Side-chain replacements in a nanobody designed against a bacterial alpha-amylase

A glutamate set between two leucines on a helix was the most distinctive residue of this site on a bacterial alpha-amylase, placing a negative charge beside a largely nonpolar surface.

Target sequence: MSGLSLRATDLLRTQVGKLPAEAREEARKVLDLESRIAYILRSFLARRINTTRIRVHGDYHLGQVLYTGHDFVIIDFEGEPTRTLYERRLKRLAMRDVAGMLRSFSYASQAALRSQEAAKLPGLQAWARFWVDSVSAVFLKSYLATAGNASWVPQNQDDLELQLTTMLLEKALYELRYELNLRPDWVRIPLRGILDLVVPA

Starting nanobody (VHH): QVQLVESGGGLVRTGGSLRLSCAASGSLFFRYAKKWYRQAPGLQREWIATIAGDGKVEYASSVEGRFTGSRENEETVYLYLNNLEPEDTAVYYCEVQNRWFGKSYWGQGTQVTVSS

Co-folded model of the target and the binder:
């Protein structure tokens, strides 16, 4: 957690000057909020949430799920592209796969907007945010209902929120490092993801 | 796990001032708005101020201009009570609501008494 945060923000700091103007503003906000990022990660470690660790997908997102007309089937059970084989085989908290799916909704919404006319973008961003919030709520509600009292899900709502927020933050920091290295035009997606977690509207 | 502790209440003369604090311990508490309420004897609990996670403050009309809210740090907010009047006598409460799941957390309150 702390090592991943340090690597992502250090990389961002070295590249901020090369980013487009809009991304640069968001990047500086993330850098200004490093103390909040660290606080969330430390709070998770200190809480010692007691859940059973299970085998996880490690790269769970819409691109790994096949729609069957009624339900979704996971079609790829491999780790994230930039993670080592060793890291992909480690058992991890179940909320990590949930966080991966929620992050993929944000990516799907922004990918859909990249083909749209600039004049329409302000209204479309509002609809994209509504869509992401709505599908995320439905997905999370369905997941928790299906899991019930499963040992891998925190039963205390405060512990669940902390675990989920931490996993979302970890994933967004991983995305940030990935996009900075490979797809700089996409870095606003993880930047906004981080900002939403540390300074929610 | 989440705990809120109000402090800073006391006895003060009309026209006096007090600083209330709400110290909140908990995982993601800094992200949420902190709301101040008060309850005078025999009356309903009254909202008086909201200190948002970004530090913006809203006030009820009954206290605007006299009370000032501020964010001290990730865990603590203040409410400065100025030009106090006897009708400000109440127990003052701090509340945080978990937006994801709708659960409210309350402190035990701090008594403010304003004498003539």
């Amino acid at each position: 957690m702390s090592g991943l945060s340090l690597r992502a923000t250090d990389l961002l700091r070295t590249q901020v000057g090369k980013l487009p103007a809009e991304a640069r503003e968001e990047a500086r906000k993330v850098l200004d909020l490093e103390s909040r990022i660290a606080y969330i990660l430390r709070s998770f470690l200190a809480r010692r949430i007691n859940t059973t660790r299970i085998r996880v997908h490690g790269d769970y997102h819409l691109g790994q799920v096949l729609y069957t007309g009624h339900d979704f089937v996971i079609i790829d059970f491999e780790g994230e592209p930039t993670r080592t084989l060793y890291e992909r085989r480690l058992k991890r908290l179940a909320m990590r796969d949930v966080a991966g799916m929620l992050r993929s909704f944000s990516y799907a919404s922004q990918a859909a907007l990249r083909s749209q006319e600039a004049a329409k973008l302000p209204g479309l961003q509002a609809w994209a945010r509504f869509w992401v919030d709505s599908v995320s709520a439905v997905f999370l509600k369905s997941y928790l209902a299906t899991a019930g009292n499963a040992s891998w899900v925190p039963q205390n709502q405060d512990d669940l929120e902390l675990q989920l927020t931490t996993m979302l933050l970890e994933k967004a920091l991983y995305e940030l490092r990935y996009e900075l290295n490979l797809r700089p035009d996409w870095v606003r997606i993880p930047l906004r993801g981080i900002l939403d977690l540390v300074v929610p509207a | 796990q989440v705990q809120l502790v109000e402090s800073g209440g006391g006895l003060v003369r009309t026209g006096g001032s007090l600083r209330l604090s709400c110290a909140a311990s908990g995982s993601l508490f800094f992200r949420y708005a902190k709301k101040w309420y008060r309850q005078a004897p025999g009356l309903q609990r009254e909202w008086i101020a909201t200190i948002a996670g970004d530090g913006k403050v809203e006030y009820a009309s009954s206290v605007e201009g006299r009370f000032t809210g501020s964010r001290e740090n990730e865990e603590t907010v203040y409410l400065y009570l100025n030009n106090l009047e006897p009708e400000d006598t109440a127990v003052y409460y701090c509340e945080v609501q978990n937006r994801w799941f709708g659960k409210s957390y309350w402190g035990q309150g701090t008594q403010v008494t304003v004498s003539s």

All structures and binding effects here were computed, so they are plausible guesses rather than measurements. Numbering is sequential along each chain and follows no antibody scheme. Each variant was built on the baseline, the best design up to that point, and every replacement was in the binder.

K103Y replaced a CDR3 lysine that only grazed target Q157. The binder was predicted to hold on about as tightly as the starting design, which remained the baseline. The tyrosine lay against Q157, but losses elsewhere, including binder R31's salt bridge to target E161, may have offset that.

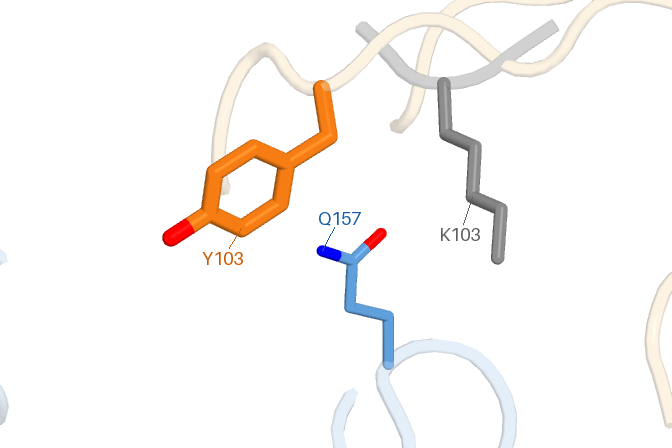
K103Y beside target Q157, with the old side chain in gray, the new one in orange and the target in blue. Dashes in these pictures mark polar contacts in a single prediction; the discussion ignores those that don't recur across predictions.

G26R and G53D replaced glycines in CDR1 and CDR2 that brushed target Y39 and R36, respectively. The pair rendered the modelled binder less potent and was dropped. No reliable pose emerged, so contacts could not explain the result.

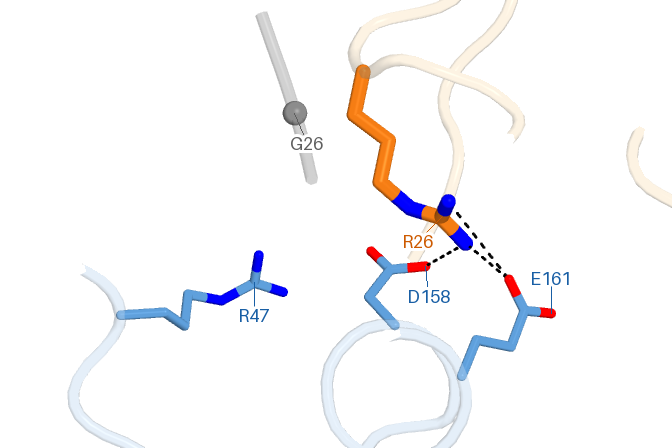
G26R with target R47, D158 and E161.

F30V shrank a CDR1 residue that rested on target R36, Y39 and I40. Computationally, this variant bound less favorably than the baseline, and its placement was uncertain. Losing the ring, with nothing added to compensate, may have loosened CDR1 from that helix.

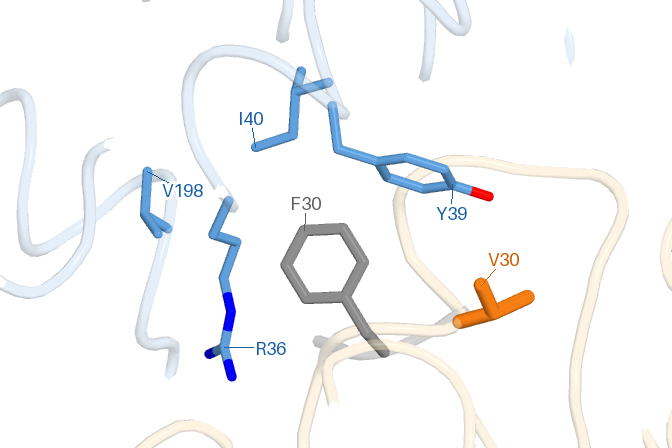
F30V with target R36, Y39, I40 and V198.

G26Y and F30M changed the glycine near target Y39 and the same phenylalanine together. Predicted affinity declined, and neither was kept. Without a dependable pose, the cause remained unclear.

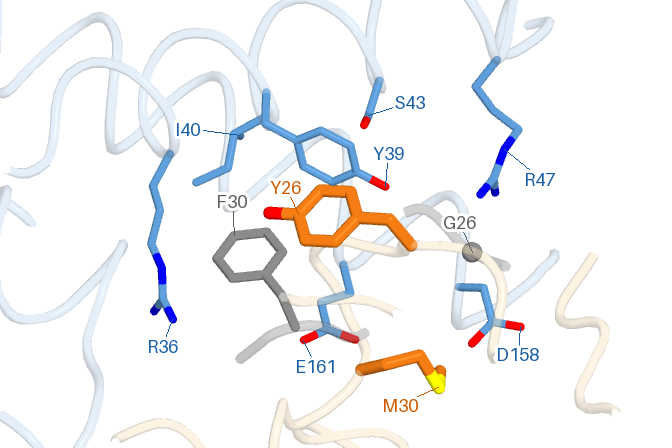
G26Y and F30M laid onto the earlier design's pose, with target residues including R36, Y39, I40 and R47.

N98L and F101L, both in CDR3, replaced an asparagine hydrogen-bonded to target E161 and a phenylalanine lying on target Q157, L160 and E161. The result was a predicted gain in affinity, and this variant became the baseline. Binder L98 met target Q157 and E161, while L101 reached target L144, Q157 and L160. Binder R99 gained a backbone hydrogen bond to E161 and a salt bridge to target D196. The loop probably sat better on the helix, though neither leucine could be credited alone.

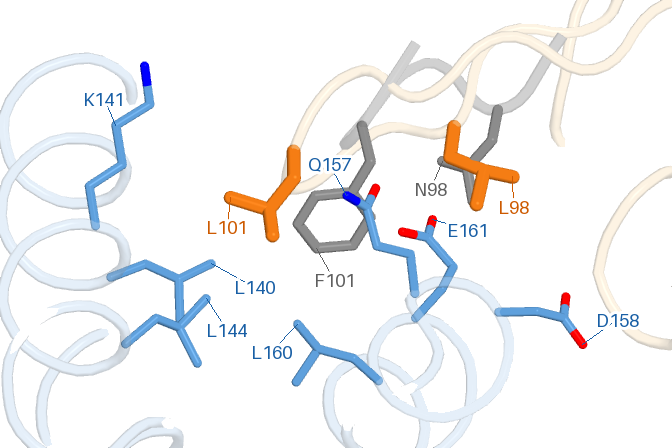
N98L and F101L with target residues including L144, Q157, L160 and E161.

W100L replaced a CDR3 tryptophan that contacted target E161, L164 and L168, with hydrogen bonds to T165 and, through its backbone, to E161. The computed effect was favorable, and the replacement was carried forward. Leucine touched all of those residues and kept the backbone bond. Binder L101 added its own backbone bond to E161, although R99 lost its salt bridge. A smaller aliphatic side chain may have suited the leucine-lined surface while letting the backbone settle around the glutamate.

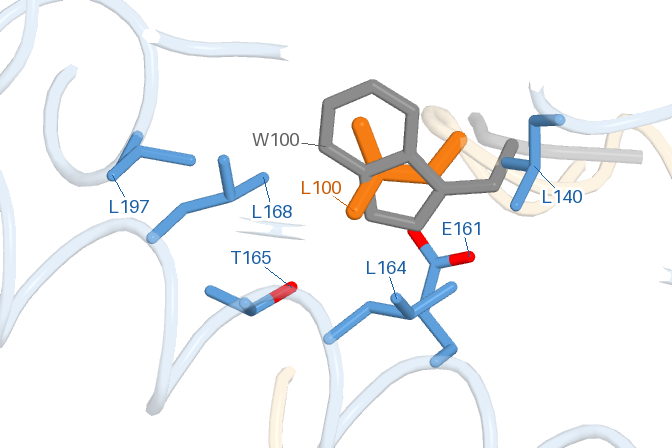
W100L with target residues including E161, L164, T165 and L168.

F30T and R31Y altered neighbors in CDR1. The phenylalanine covered target R36, Y39 and I40, while the arginine hydrogen-bonded to target T165 and the backbones of L197 and A201. The binder was expected to grip more tightly than the baseline, and both replacements were adopted. T30 made no lasting contact, but Y31 spanned target R36, I40, V198 and P200, and binder F29 came onto target D158 and E161. The tyrosine seemed to inherit part of the lost ring's role, although neither replacement was tested separately.

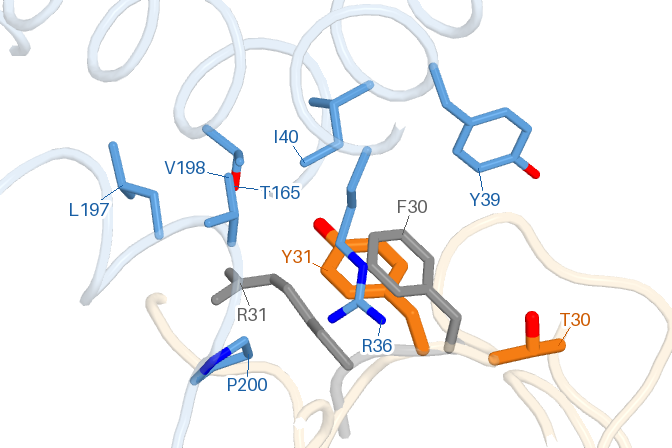
F30T and R31Y with target residues including R36, I40, V198 and P200.

F29K put lysine in place of the CDR1 ring now resting on target D158, E161 and L162. It made the binder less potent in the prediction and was discarded. The lysine only skimmed target Y39, and binder Y31 and Y32 both left target P200. Despite the nearby acids it formed no salt bridge, suggesting that covering the helix mattered more here than opposite charge.

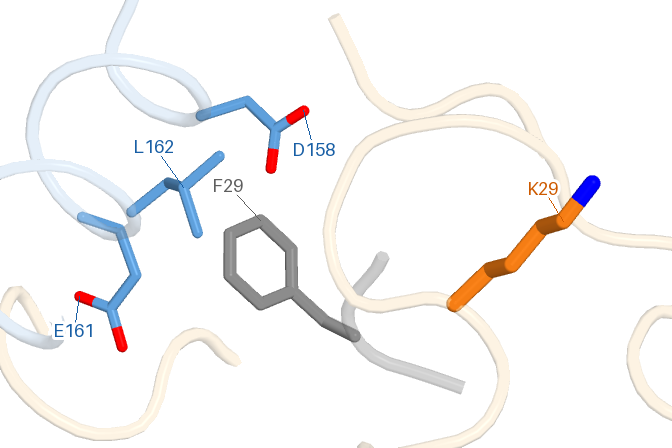
F29K with target D158, E161 and L162.

L98G removed a CDR3 side chain that leaned on target E161. In the computation, binding compared unfavorably with the baseline, so leucine stayed. Glycine hardly reached E161, and binder Y31 lost target V198 and P200. Lost packing and a more flexible loop could both have contributed.

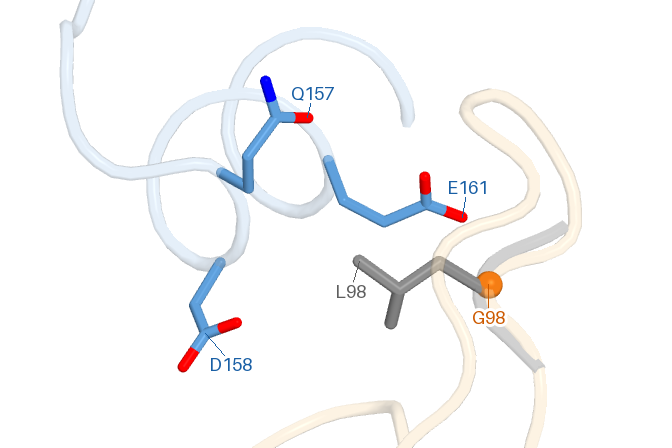
L98G with target Q157, D158 and E161.

Y31E placed an acid where the binder's tyrosine touched target R36, I40, V198 and P200. Modelled affinity fell, and the baseline stood. The glutamate formed a salt bridge with R36 but gave up the other partners. An ion pair, which must compete with water, apparently could not repay that nonpolar contact.

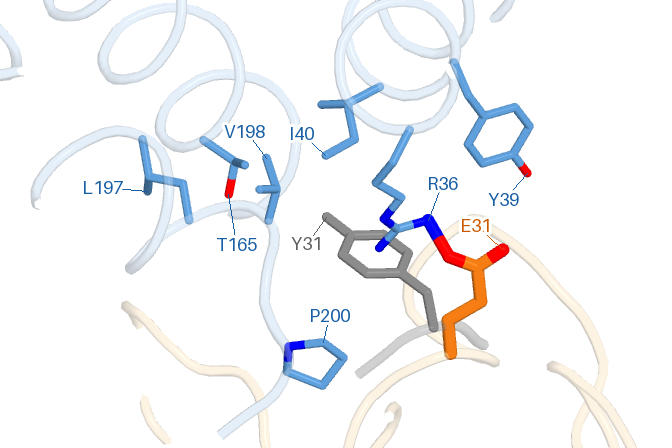
Y31E with target residues including R36, I40, V198 and P200.

L28I moved the branch point of a CDR1 side chain that touched target L162. It brought a predicted affinity gain and entered the baseline. Isoleucine kept L162 and added target Y39 and S43, while binder D54 gained a salt bridge to target K29. With size and greasiness essentially unchanged, a better fit between the helices was the likely reason.

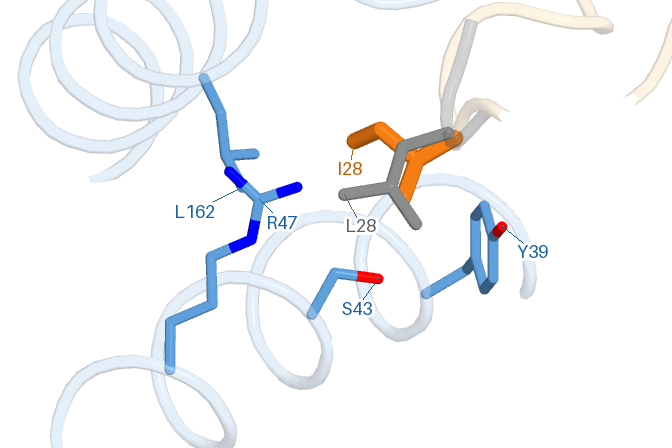
L28I with target Y39, S43, R47 and L162.

L98F enlarged the CDR3 leucine lying against target Q157 and E161. The computed effect was neutral, and it was not adopted. The ring kept E161 and traded Q157 for target D158, so the extra bulk seemed only to shift the contact.

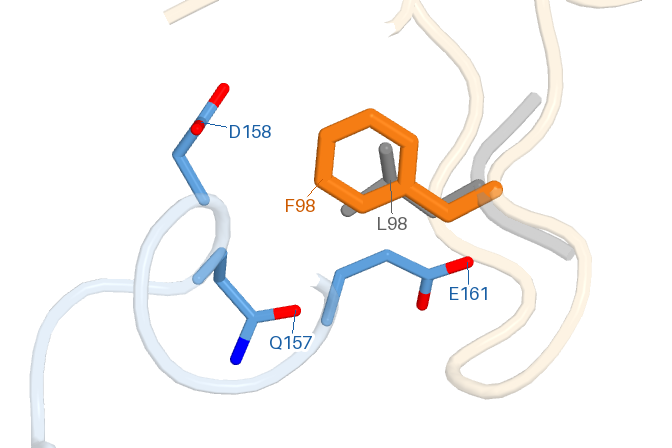
L98F with target Q157, D158 and E161.

D54F and Y105I replaced a CDR2 aspartate, which touched target V199 and paired with target K29, and a CDR3 tyrosine hydrogen-bonded to target D158. The binder was predicted to hold on far more loosely than the baseline, and both were dropped. F54 lay on target V199 and P200 without the salt bridge, and I105 scarcely reached D158. Binder I28 and F29 also lost contacts. Removing both polar links plausibly caused the drop, but their shares could not be separated.

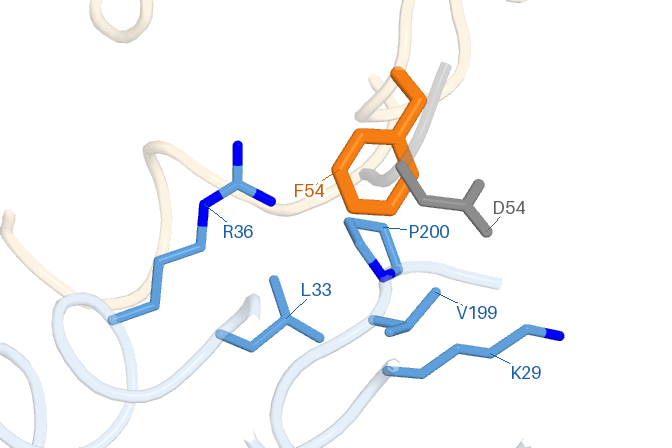
D54F with target residues including K29, V199 and P200.

L101I changed a CDR3 leucine that sat on target Q157, L160 and E161 and bonded to E161 through its backbone. It left the modelled binder neither more nor less potent, so leucine was retained. Isoleucine reproduced those contacts, suggesting that either branching pattern fitted.

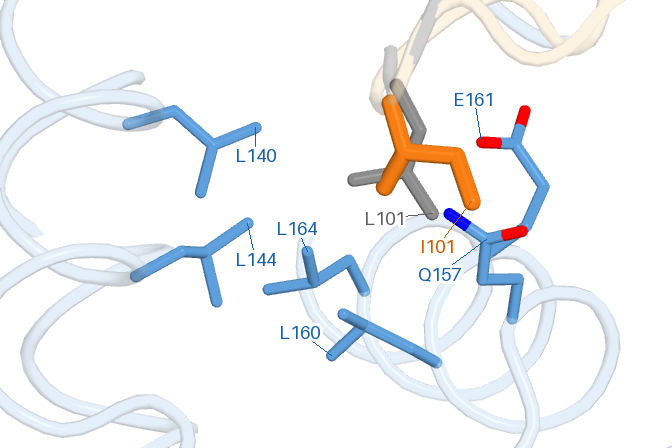
L101I with target residues including Q157, L160 and E161.

L100I made the same exchange at the binder leucine touching target E161, L164, T165 and L168. Computationally, the variant bound comparably to the baseline and was not carried forward. The packing and the backbone bond to E161 survived, which probably explained the tie.

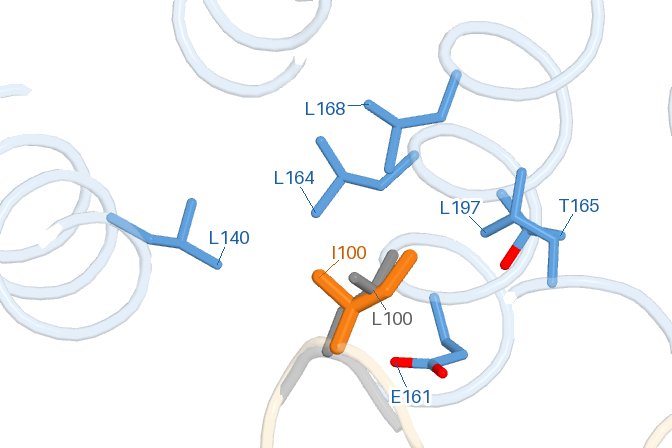
L100I with target residues including E161, L164, T165 and L168.

Y32W and L98I replaced a CDR1 tyrosine that hydrogen-bonded to target E161 and touched target P200, along with the CDR3 leucine on target Q157 and E161. Predicted affinity declined sharply against the baseline. W32 contacted E161 and P200 without the hydrogen bond, I98 kept only E161, and binder F29 left target D158. Depriving a partly covered carboxylate of its hydroxyl partner may have been costly, but the isoleucine could also have contributed.

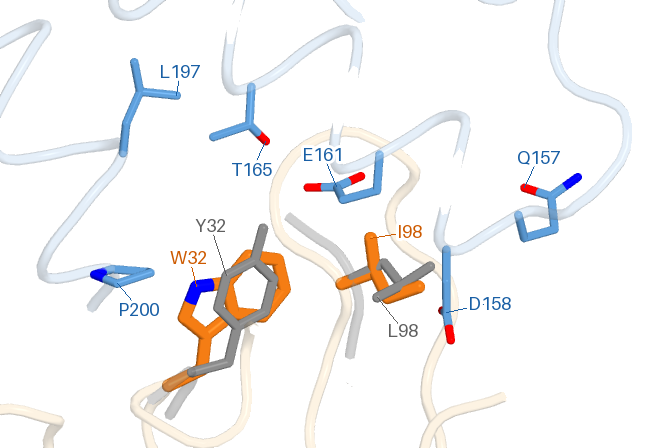
Y32W and L98I with target residues including Q157, D158, E161 and P200.

The best design overall carried L28I, F30T, R31Y, N98L, W100L and F101L. It was predicted to bind far better than the starting nanobody, and its interface was modelled with confidence.

Final sequence: QVQLVESGGGLVRTGGSLRLSCAASGSIFTYYAKKWYRQAPGLQREWIATIAGDGKVEYASSVEGRFTGSRENEETVYLYLNNLEPEDTAVYYCEVQLRLLGKSYWGQGTQVTVSS

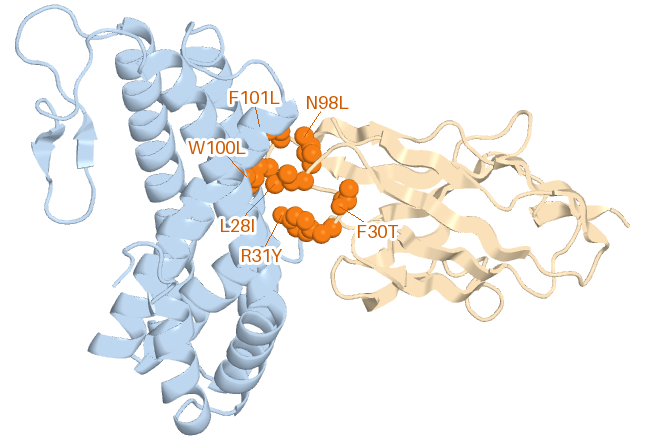
The final complex, with the target in pale blue, the binder in pale orange and side chains that differ from the start as orange spheres.

The predictions favored a binder that surrounded target E161 with hydrogen bonds, from Y32 and the backbone of binder residues 99 to 101, and covered the adjoining helix with medium-sized nonpolar side chains. Leucine or isoleucine served at binder positions 100 and 101, and leucine or phenylalanine at 98. In CDR1 they favored isoleucine at 28, phenylalanine at 29 and tyrosine at 31, where the ring bridged target R36 and I40 to V198 and P200. At the rim, the favored design kept binder D54 paired with target K29, binder Y105 with target D158, and the never-varied binder E74 with target R36.

The predictions disfavored charged side chains in place of the binder's rings at 29 and 31, glycine at 98, tryptophan at 100, and shrinking F30 on its own. The steepest predicted losses came from paired replacements that gave up hydrogen bonds or a salt bridge to the target's charged residues in exchange for more nonpolar side chains.